# Side-chain replacements in a minibinder against a DUF1841 protein

The target was a bacterial DUF1841 domain-containing protein: MDHYNPLHAPDPAEWLELDEQERIGLVADYHDEAGIDLPNVKVHATMHAIVENQIALGDETPVRLKARQLMAQGLDRHEAIHAIASVLIKHIYDITKKPQGVGDPNQGYYAALRRLNARKWLRSG

The starting design was a 65-residue minibinder: QEKPISEKELEAALEAIGKSDPSSAKIYEEFKAGRRESEAFKLYVELFKYIFNADEEELKKLFRN

Co-folded model of the target and the binder:
């Protein structure tokens, strides 16, 4: 995979065959070339790549379906990824401040994703 | 001013993300094995240090380009 554009889903098999640092680099390169001013491009790209990994897993997570729902509600694919990443980073923040300790921590993440919709994302923006 | 992240906090964050995809799971396994040299591991540590030292409003702005 020589280039990445978040508006077009990468082939899942090709995406998952990359090393994680390669995926993060592709995402960072896209944002740098697009002239997108970010507070921390490496942190942004890491979160963005993790969401793309989750999408590439298909039905193994609810993330691909959520991305499709957000797009049906009016977001482009890049915005949908960012909306999901904002939920994920908040979930990680909550874990670092108040560790859950019981059950699968991803259930809290997936519950927050169920509450996410395009209207909420656009209103908070 | 930057607050250090403890080994237990790092482990908890890596474990939580590692359940979401195989690549994150690999980073968690490297951490448990004492291997901390990969570029991906270093990027994940940078991520968690950023999160640990941010407030919620700063995190919201990270994806609001």
């Amino acid at each position: 995979m020589d280039h990445y554009n978040p508006l077009h889903a990468p082939d899942p098999a090709e995406w998952l065959e990359l090393d994680e640092q390669e995926r993060i680099g592709l995402v960072a390169d896209y944002h740098d070339e697009a002239g997108i001013d970010l507070p921390n491009v490496k942190v942004h790209a890491t979160m963005h790549a993790i969401v793309e990994n989750q999408i590439a897993l298909g039905d193994e997570t609810p993330v691909r379906l959520k991305a499709r729902q957000l797009m049906a509600q009016g977001l482009d694919r890049h915005e949908a990824i960012h909306a999901i990443a904002s939920v994920l980073i908040k979930h990680i923040y909550d874990i670092t401040k108040k560790p859950q300790g019981v059950g699968d921590p991803n259930q809290g993440y997936y519950a927050a994703l169920r509450r996410l919709n395009a209207r909420k994302w656009l209103r908070s923006g | 001013q930057e607050k250090p992240i403890s080994e237990k906090e790092l482990e908890a964050a890596l474990e939580a993300i590692g359940k979401s995809d195989p690549s994150s799971a690999k980073i968690y396994e490297e951490f448990k094995a004492g291997r901390r040299e990969s570029e991906a591991f270093k990027l994940y540590v940078e991520l968690f240090k950023y999160i640990f030292n941010a407030d919620e409003e700063e995190l919201k702005k990270l994806f609001r380009n």

The site was largely helical. Its nonpolar center included target Val43, Met47, Ile50, Ile89 and Ile92, bordered by polar residues such as Glu20, Arg23, Gln54 and Lys97. The binder's third helix lay across this center, its first reached target Ile50 and Pro105, and its second approached Glu20. Its fourth helix placed Phe63 among target His44, Met47, His82 and Ile89.

All structures were predicted, and effects on binding were computed from their interfaces rather than measured. Each variant was made from, and compared with, the best design so far.

## 1. L59F and L62I

In the binder's fourth helix, Leu59 rested on target Ile89 and Tyr93, while Leu62 touched Pro39 and His44. The predicted effect of replacing both was neutral, and the starting design was retained. Phe59 additionally reached target Lys90, whereas Ile62 lost its packing but kept a backbone hydrogen bond to His44. Gain and loss may have offset each other.

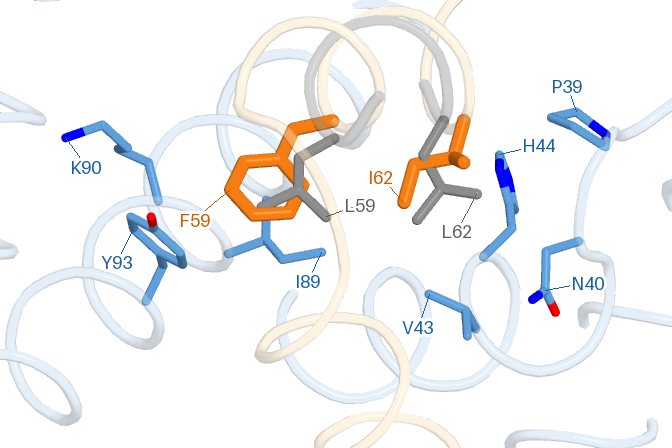
L59F and L62I near target Pro39, His44, Ile89, Lys90 and Tyr93, with old side chains gray, new ones orange and target residues blue. The close-ups each come from a single predicted structure, whose polar contacts are dashed; the text follows the consensus of the predictions, so the two can differ.

## 2. S20Q and I51H

Binder Ser20, in the first helix, hydrogen-bonded to target Gln54, and Ile51, in the third, lay against Ile89, Ile92 and Tyr93. Together the replacements had little predicted effect and were not kept. Gln20 bonded to target Asn106 instead, while His51 left Ile92 and bonded to the backbone of Ile89. These bonds may have balanced the losses, which included binder Glu56's salt bridge to target Lys90.

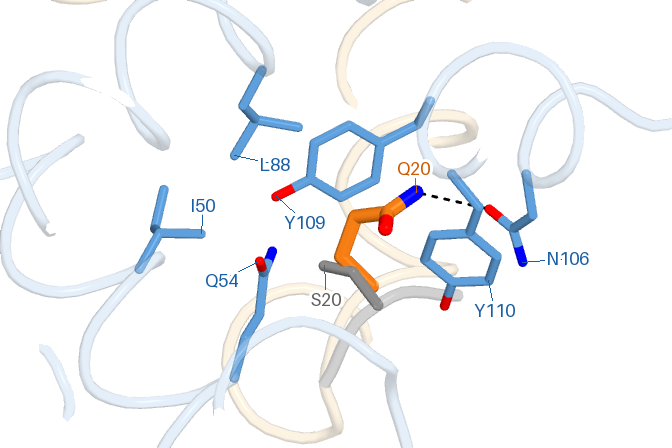
S20Q beside target Gln54, Leu88, Asn106 and Tyr109.

## 3. F48R

Phe48, in the binder's third helix, contacted target Ile92. Arginine had a strongly negative predicted effect and was rejected. It still touched Ile92, so the likely cost was chemical: a charged group beside a nonpolar surface gives up water without gaining a compensating partner.

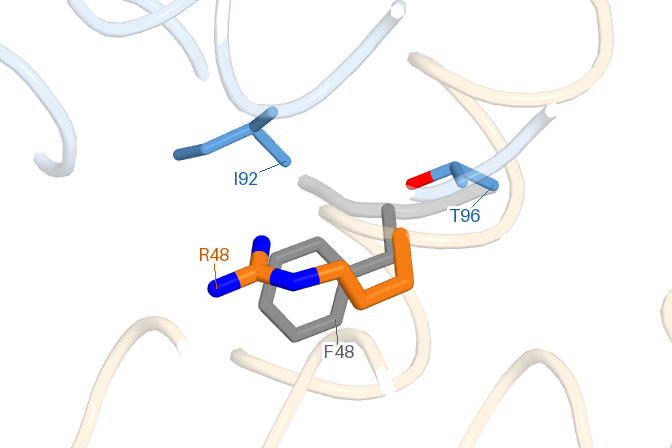
F48R beside target Ile92 and Thr96.

## 4. D55L and K61V

Binder Asp55, in a loop, grazed target Tyr93, and Lys61, in the fourth helix, grazed Pro39. The variant was neutral in prediction and was set aside. Neither new side chain held a lasting contact with the target, suggesting that these positions were too peripheral to use added hydrophobicity.

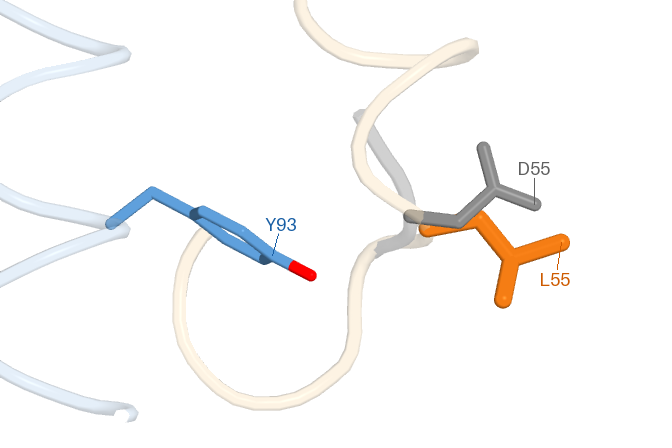
D55L near target Tyr93.

## 5. S24N and L43S

Ser24, in the binder's second helix, lightly touched target Ile50, while Leu43, in the third, met Gln21, Ile24 and Lys42. No appreciable predicted effect followed, and neither replacement was kept. Asn24 hydrogen-bonded to target Glu20 and Ser43 to Gln21, so polar contacts may have made up for lost packing.

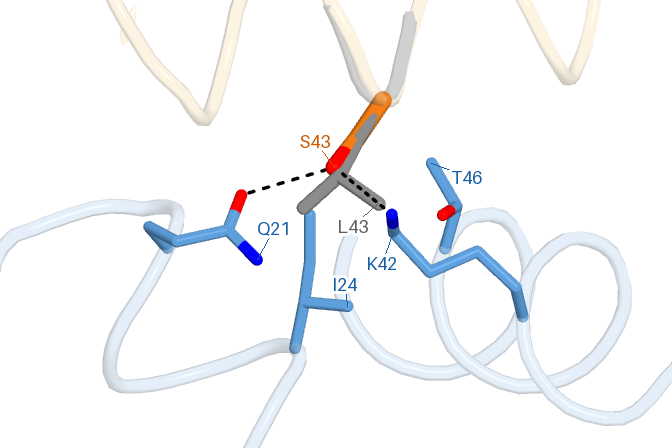
L43S among target Gln21, Ile24, Lys42 and Thr46.

## 6. I17L

Ile17, in the binder's first helix, sat against target Ile50 and Ile92. The predicted effect of leucine was positive, making this the best design so far. Leu17 kept both contacts and reached target Leu88, while a backbone hydrogen bond to target Asn106 shifted from binder Lys19 to Ala16. Because the two side chains are isomers, the benefit probably came from shape, with leucine branching farther from the backbone.

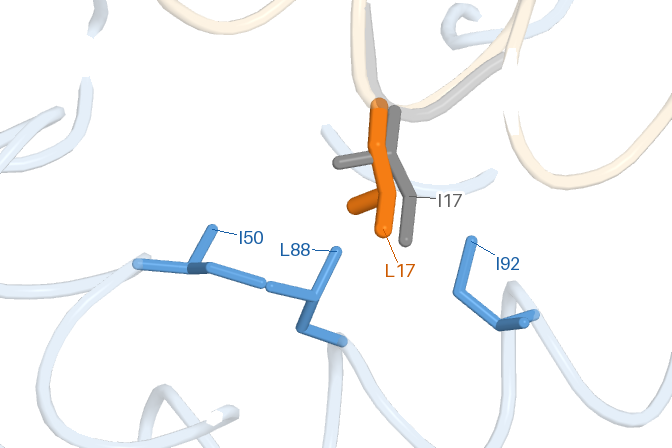
I17L among target Ile50, Leu88 and Ile92.

## 7. E15I

Glu15, also in the binder's first helix, had no consistent target partner. Its replacement had a neutral predicted effect and was not adopted. Ile15 only brushed target Pro105, probably burying too little surface to matter.

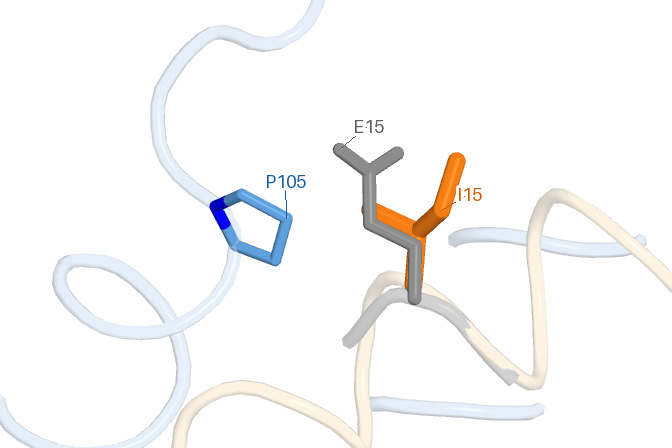
E15I near target Pro105.

## 8. S23A and L47A

Binder Ser23, in the second helix, hydrogen-bonded to target Arg23, and Leu47, in the third, pressed against Thr46 and Met47. The pair had a positive predicted effect, and both alanines were carried forward.

Ala23 exchanged the hydrogen bond for contact with target Glu20, and Ala47 lay against Val43 and Thr46. Nearby, binder Ile51 reached target Met47, and binder Phe52 reached Ile92 and Thr96. Less bulk at position 47 may have let the helix settle more closely, although this variant alone could not separate the two replacements.

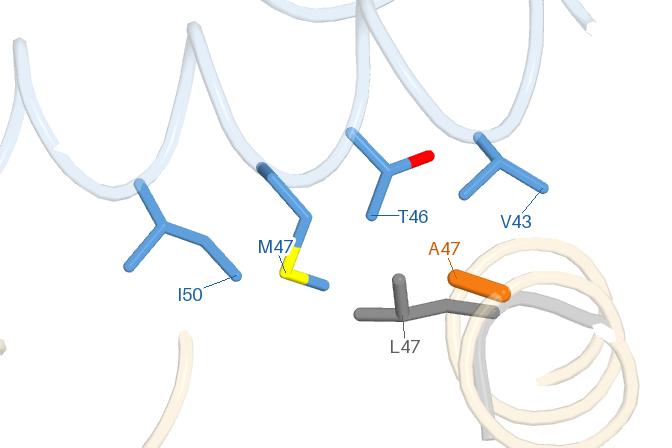
L47A facing target Val43, Thr46, Met47 and Ile50.

## 9. Y44F and A54R

Tyr44, in the binder's third helix, hydrogen-bonded to target Glu20 and lay against Glu20, Thr46 and Ile50. Binder Ala54, in a loop, had no stable contact. The predicted effect was negligible, and the pair was dropped. Phe44 preserved the packing without the bond, while Arg54 merely skimmed target Tyr93. The tyrosine hydroxyl therefore appeared dispensable.

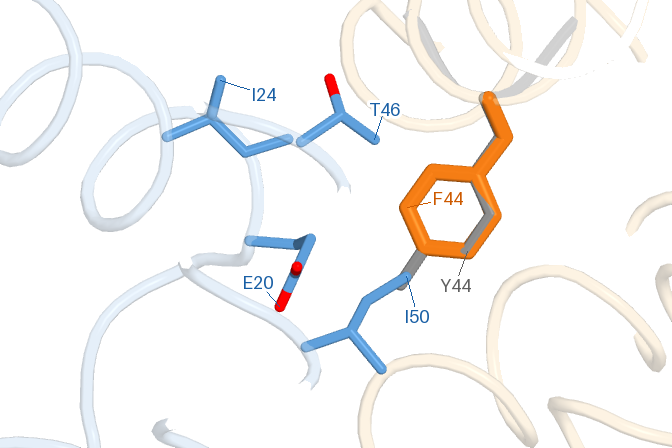
Y44F among target Glu20, Ile24, Thr46 and Ile50.

## 10. A47M

Binder Ala47 touched target Val43 and Thr46 at the center of the site. Lengthening it to methionine had a negative predicted effect, so alanine stayed. The new side chain also reached target Met47 and Ile50, but binder Ile51 lost its contact with target Met47. Like the earlier leucine, methionine may have acted as a wedge, making contacts of its own at a neighbor's expense.

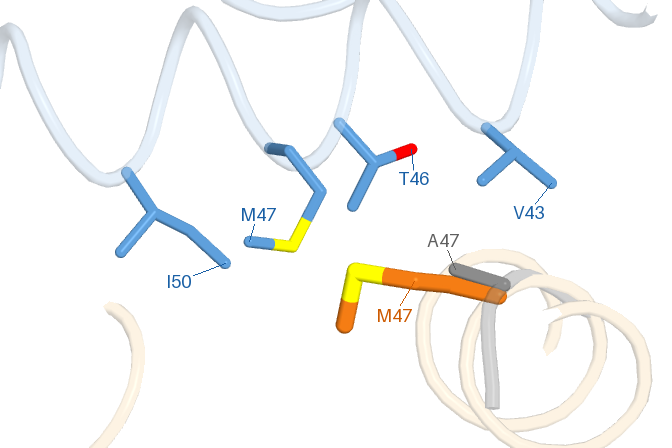
A47M facing target Val43, Thr46, Met47 and Ile50.

## 11. E9Q and E39K

Glu9, in the binder's first helix, contacted target Thr96, and Glu39, in the third, contacted Gln21. With both replaced, the prediction was essentially unchanged, and the glutamates were retained. Each position kept its partner, and Gln9 added a hydrogen bond to the Thr96 backbone. Both partners were uncharged, which may explain the indifference to charge.

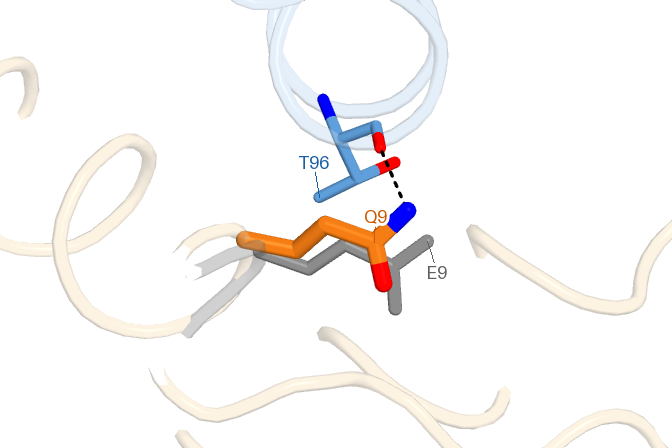
E9Q beside target Thr96.

## 12. A23R

Ala23, in the binder's second helix, rested against target Glu20. The predicted effect of arginine was large and negative, and the variant was discarded. Rather than pairing with Glu20, the new side chain bonded to the backbone of target Leu16 and lay against target Arg23. Repulsion between the two arginines, perhaps with crowding, was the likely cause.

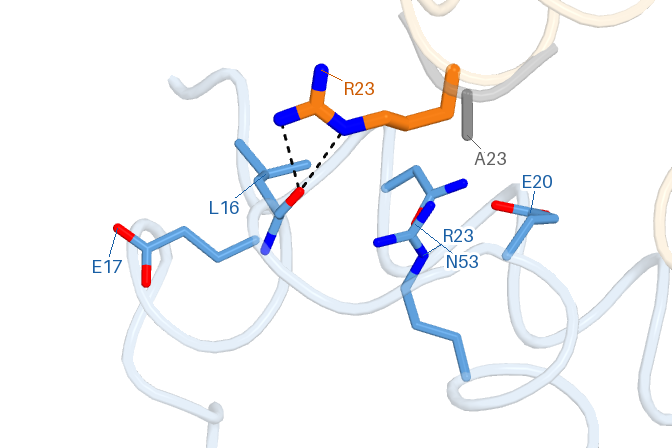
A23R near target Leu16, Glu20 and Arg23.

## 13. S20I

Binder Ser20 both touched and hydrogen-bonded to target Gln54. Isoleucine was neutral in its predicted effect and was not taken forward. It met target Asn106, Tyr109 and Tyr110 instead, while binder Leu17 lost contact with target Ile50. As with glutamine here, one set of contacts seemed to substitute for another.

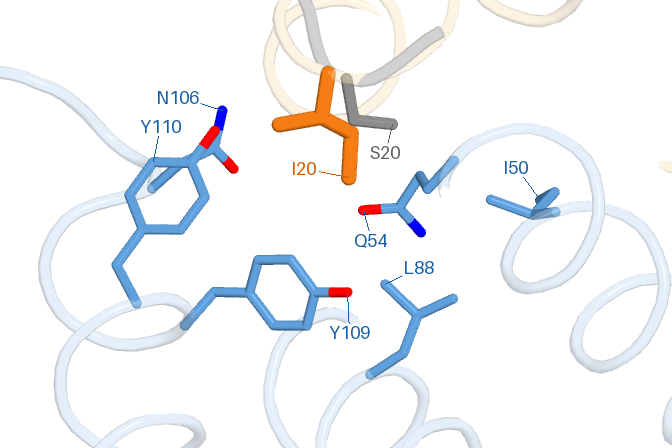
S20I among target Gln54, Asn106, Tyr109 and Tyr110.

## 14. Y44H

The ring of binder Tyr44 spanned target Glu20, Thr46 and Ile50, with a hydrogen bond to Glu20. Histidine made little predicted difference, so tyrosine remained. The smaller ring reproduced both the packing and the bond, which probably accounted for the similar result.

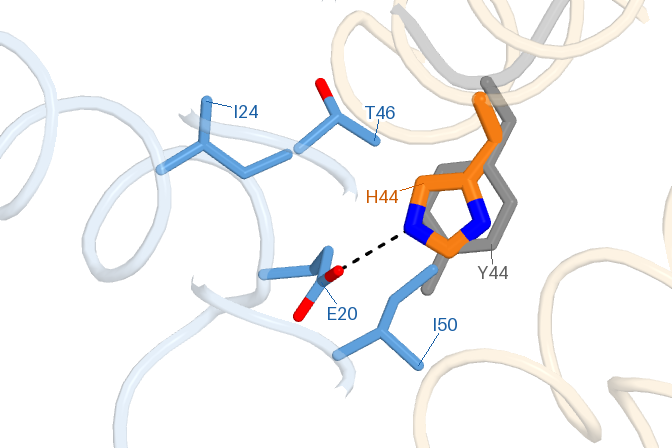
Y44H among target Glu20, Ile24, Thr46 and Ile50.

## 15. F48I

Binder Phe48 presented its aromatic ring to target Ile92. For isoleucine the predicted effect was positive, and this variant became the best design so far. Ile48 only grazed target Ile92 and Thr96. One turn along the helix, binder Phe52 left Ile92 and gained packing and a backbone hydrogen bond with target Lys97.

The contacts of Ile48 itself did not explain the gain. A smaller nonpolar residue may have eased the seating of the helix end, without the cost of burying charge that arginine probably incurred.

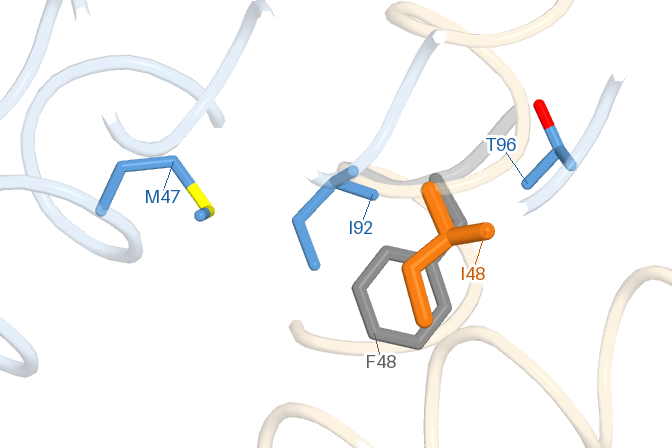
F48I near target Met47, Ile92 and Thr96.

## 16. A23S

Binder Ala23, which contacted target Glu20, was returned to the starting serine. The predicted effect was neutral, and alanine was kept. Ser23 recovered its hydrogen bond to target Arg23 in place of the Glu20 contact. The two small residues thus seemed interchangeable, suggesting that L47A had supplied most of the benefit in variant 8.

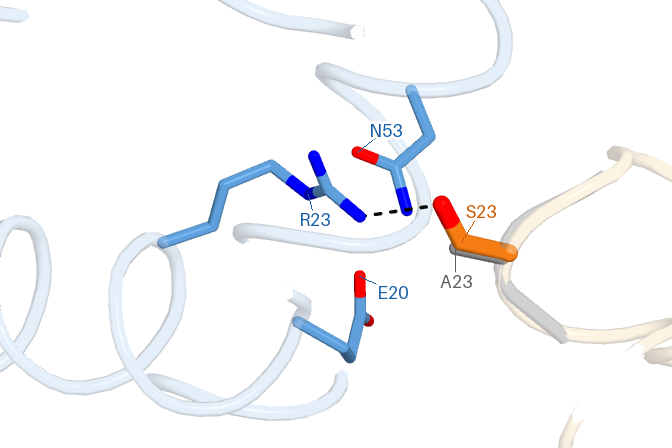
A23S near target Glu20, Arg23 and Asn53.

## 17. N65I

Asn65, at the binder's C-terminus, made only glancing contact with target Ile36, Asp37 and Leu38. Its replacement had no clear predicted effect and was not retained. Ile65 settled against target Ile36 and His82, but packing at a potentially mobile chain end may have been worth little.

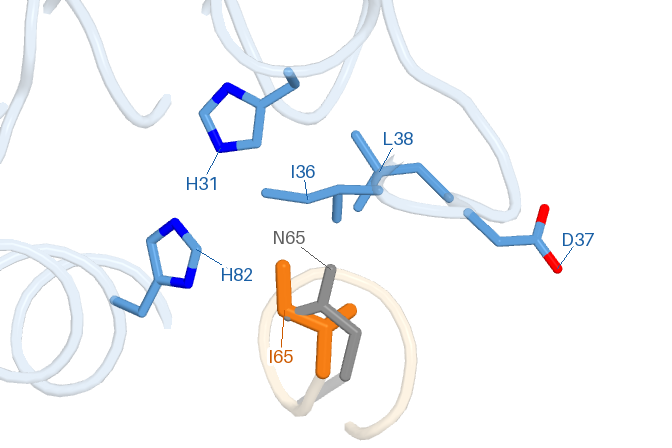
N65I near target Ile36, Asp37, Leu38 and His82.

## 18. Y44Q

This replacement removed the ring with which binder Tyr44 covered target Glu20, Thr46 and Ile50. The predicted effect was neutral, leaving tyrosine in place. Gln44 lacked the Glu20 hydrogen bond and scarcely reached Thr46 and Ile50. The contacts did not explain why these losses were tolerated.

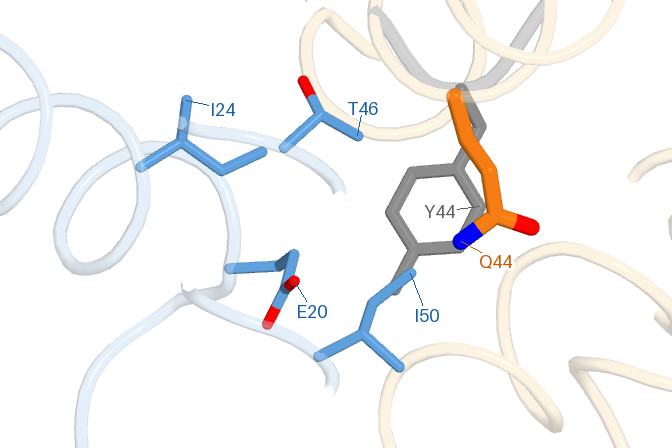
Y44Q among target Glu20, Ile24, Thr46 and Ile50.

## The best design and what the predictions favor

The best design overall was variant 15: QEKPISEKELEAALEALGKSDPASAKIYEEFKAGRRESEAFKLYVEAIKYIFNADEEELKKLFRN

It carried I17L, S23A, L47A and F48I, whose combined predicted effect relative to the start was strongly positive, and its interface was modelled with confidence.

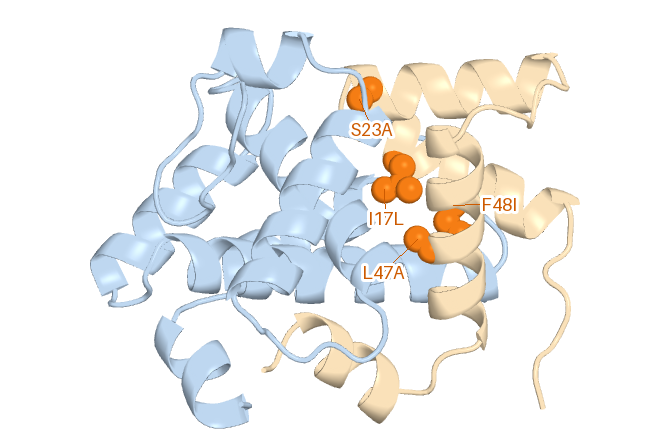
The whole final complex, with the target pale blue, the binder pale orange and the side chains that differ from the start as orange spheres.

The predictions favored a close nonpolar fit over added bulk. Binder Leu17 covered target Ile50 and Ile92, and suited that surface better than isoleucine. Along the third helix, the preferred residues were a small alanine at position 47, facing target Val43 and Thr46, and a medium-sized aliphatic isoleucine at 48. Position 23, beside target Glu20 and Arg23, accepted a small uncharged residue, either alanine or serine.

Binder Ile51, Leu59, Leu62 and Phe63 carried the modelled hydrophobic interface around target Ile89. Toward the edges, binder Phe52 met target Lys97, binder Glu46 formed a salt bridge with target Lys42, and binder Arg64 bonded to target Trp121 and Ser124. None of these was varied alone, so their individual requirements remained uncertain. Binder positions 20 and 44 tolerated both polar and nonpolar side chains.

The predictions argued against arginine at binder positions 23 and 48, and against a long side chain at 47. They gave no reward for extra hydrophobicity at peripheral positions 15, 55, 61 and 65. Overall, they favored compact nonpolar residues at the center that left room for their neighbors to reach the target.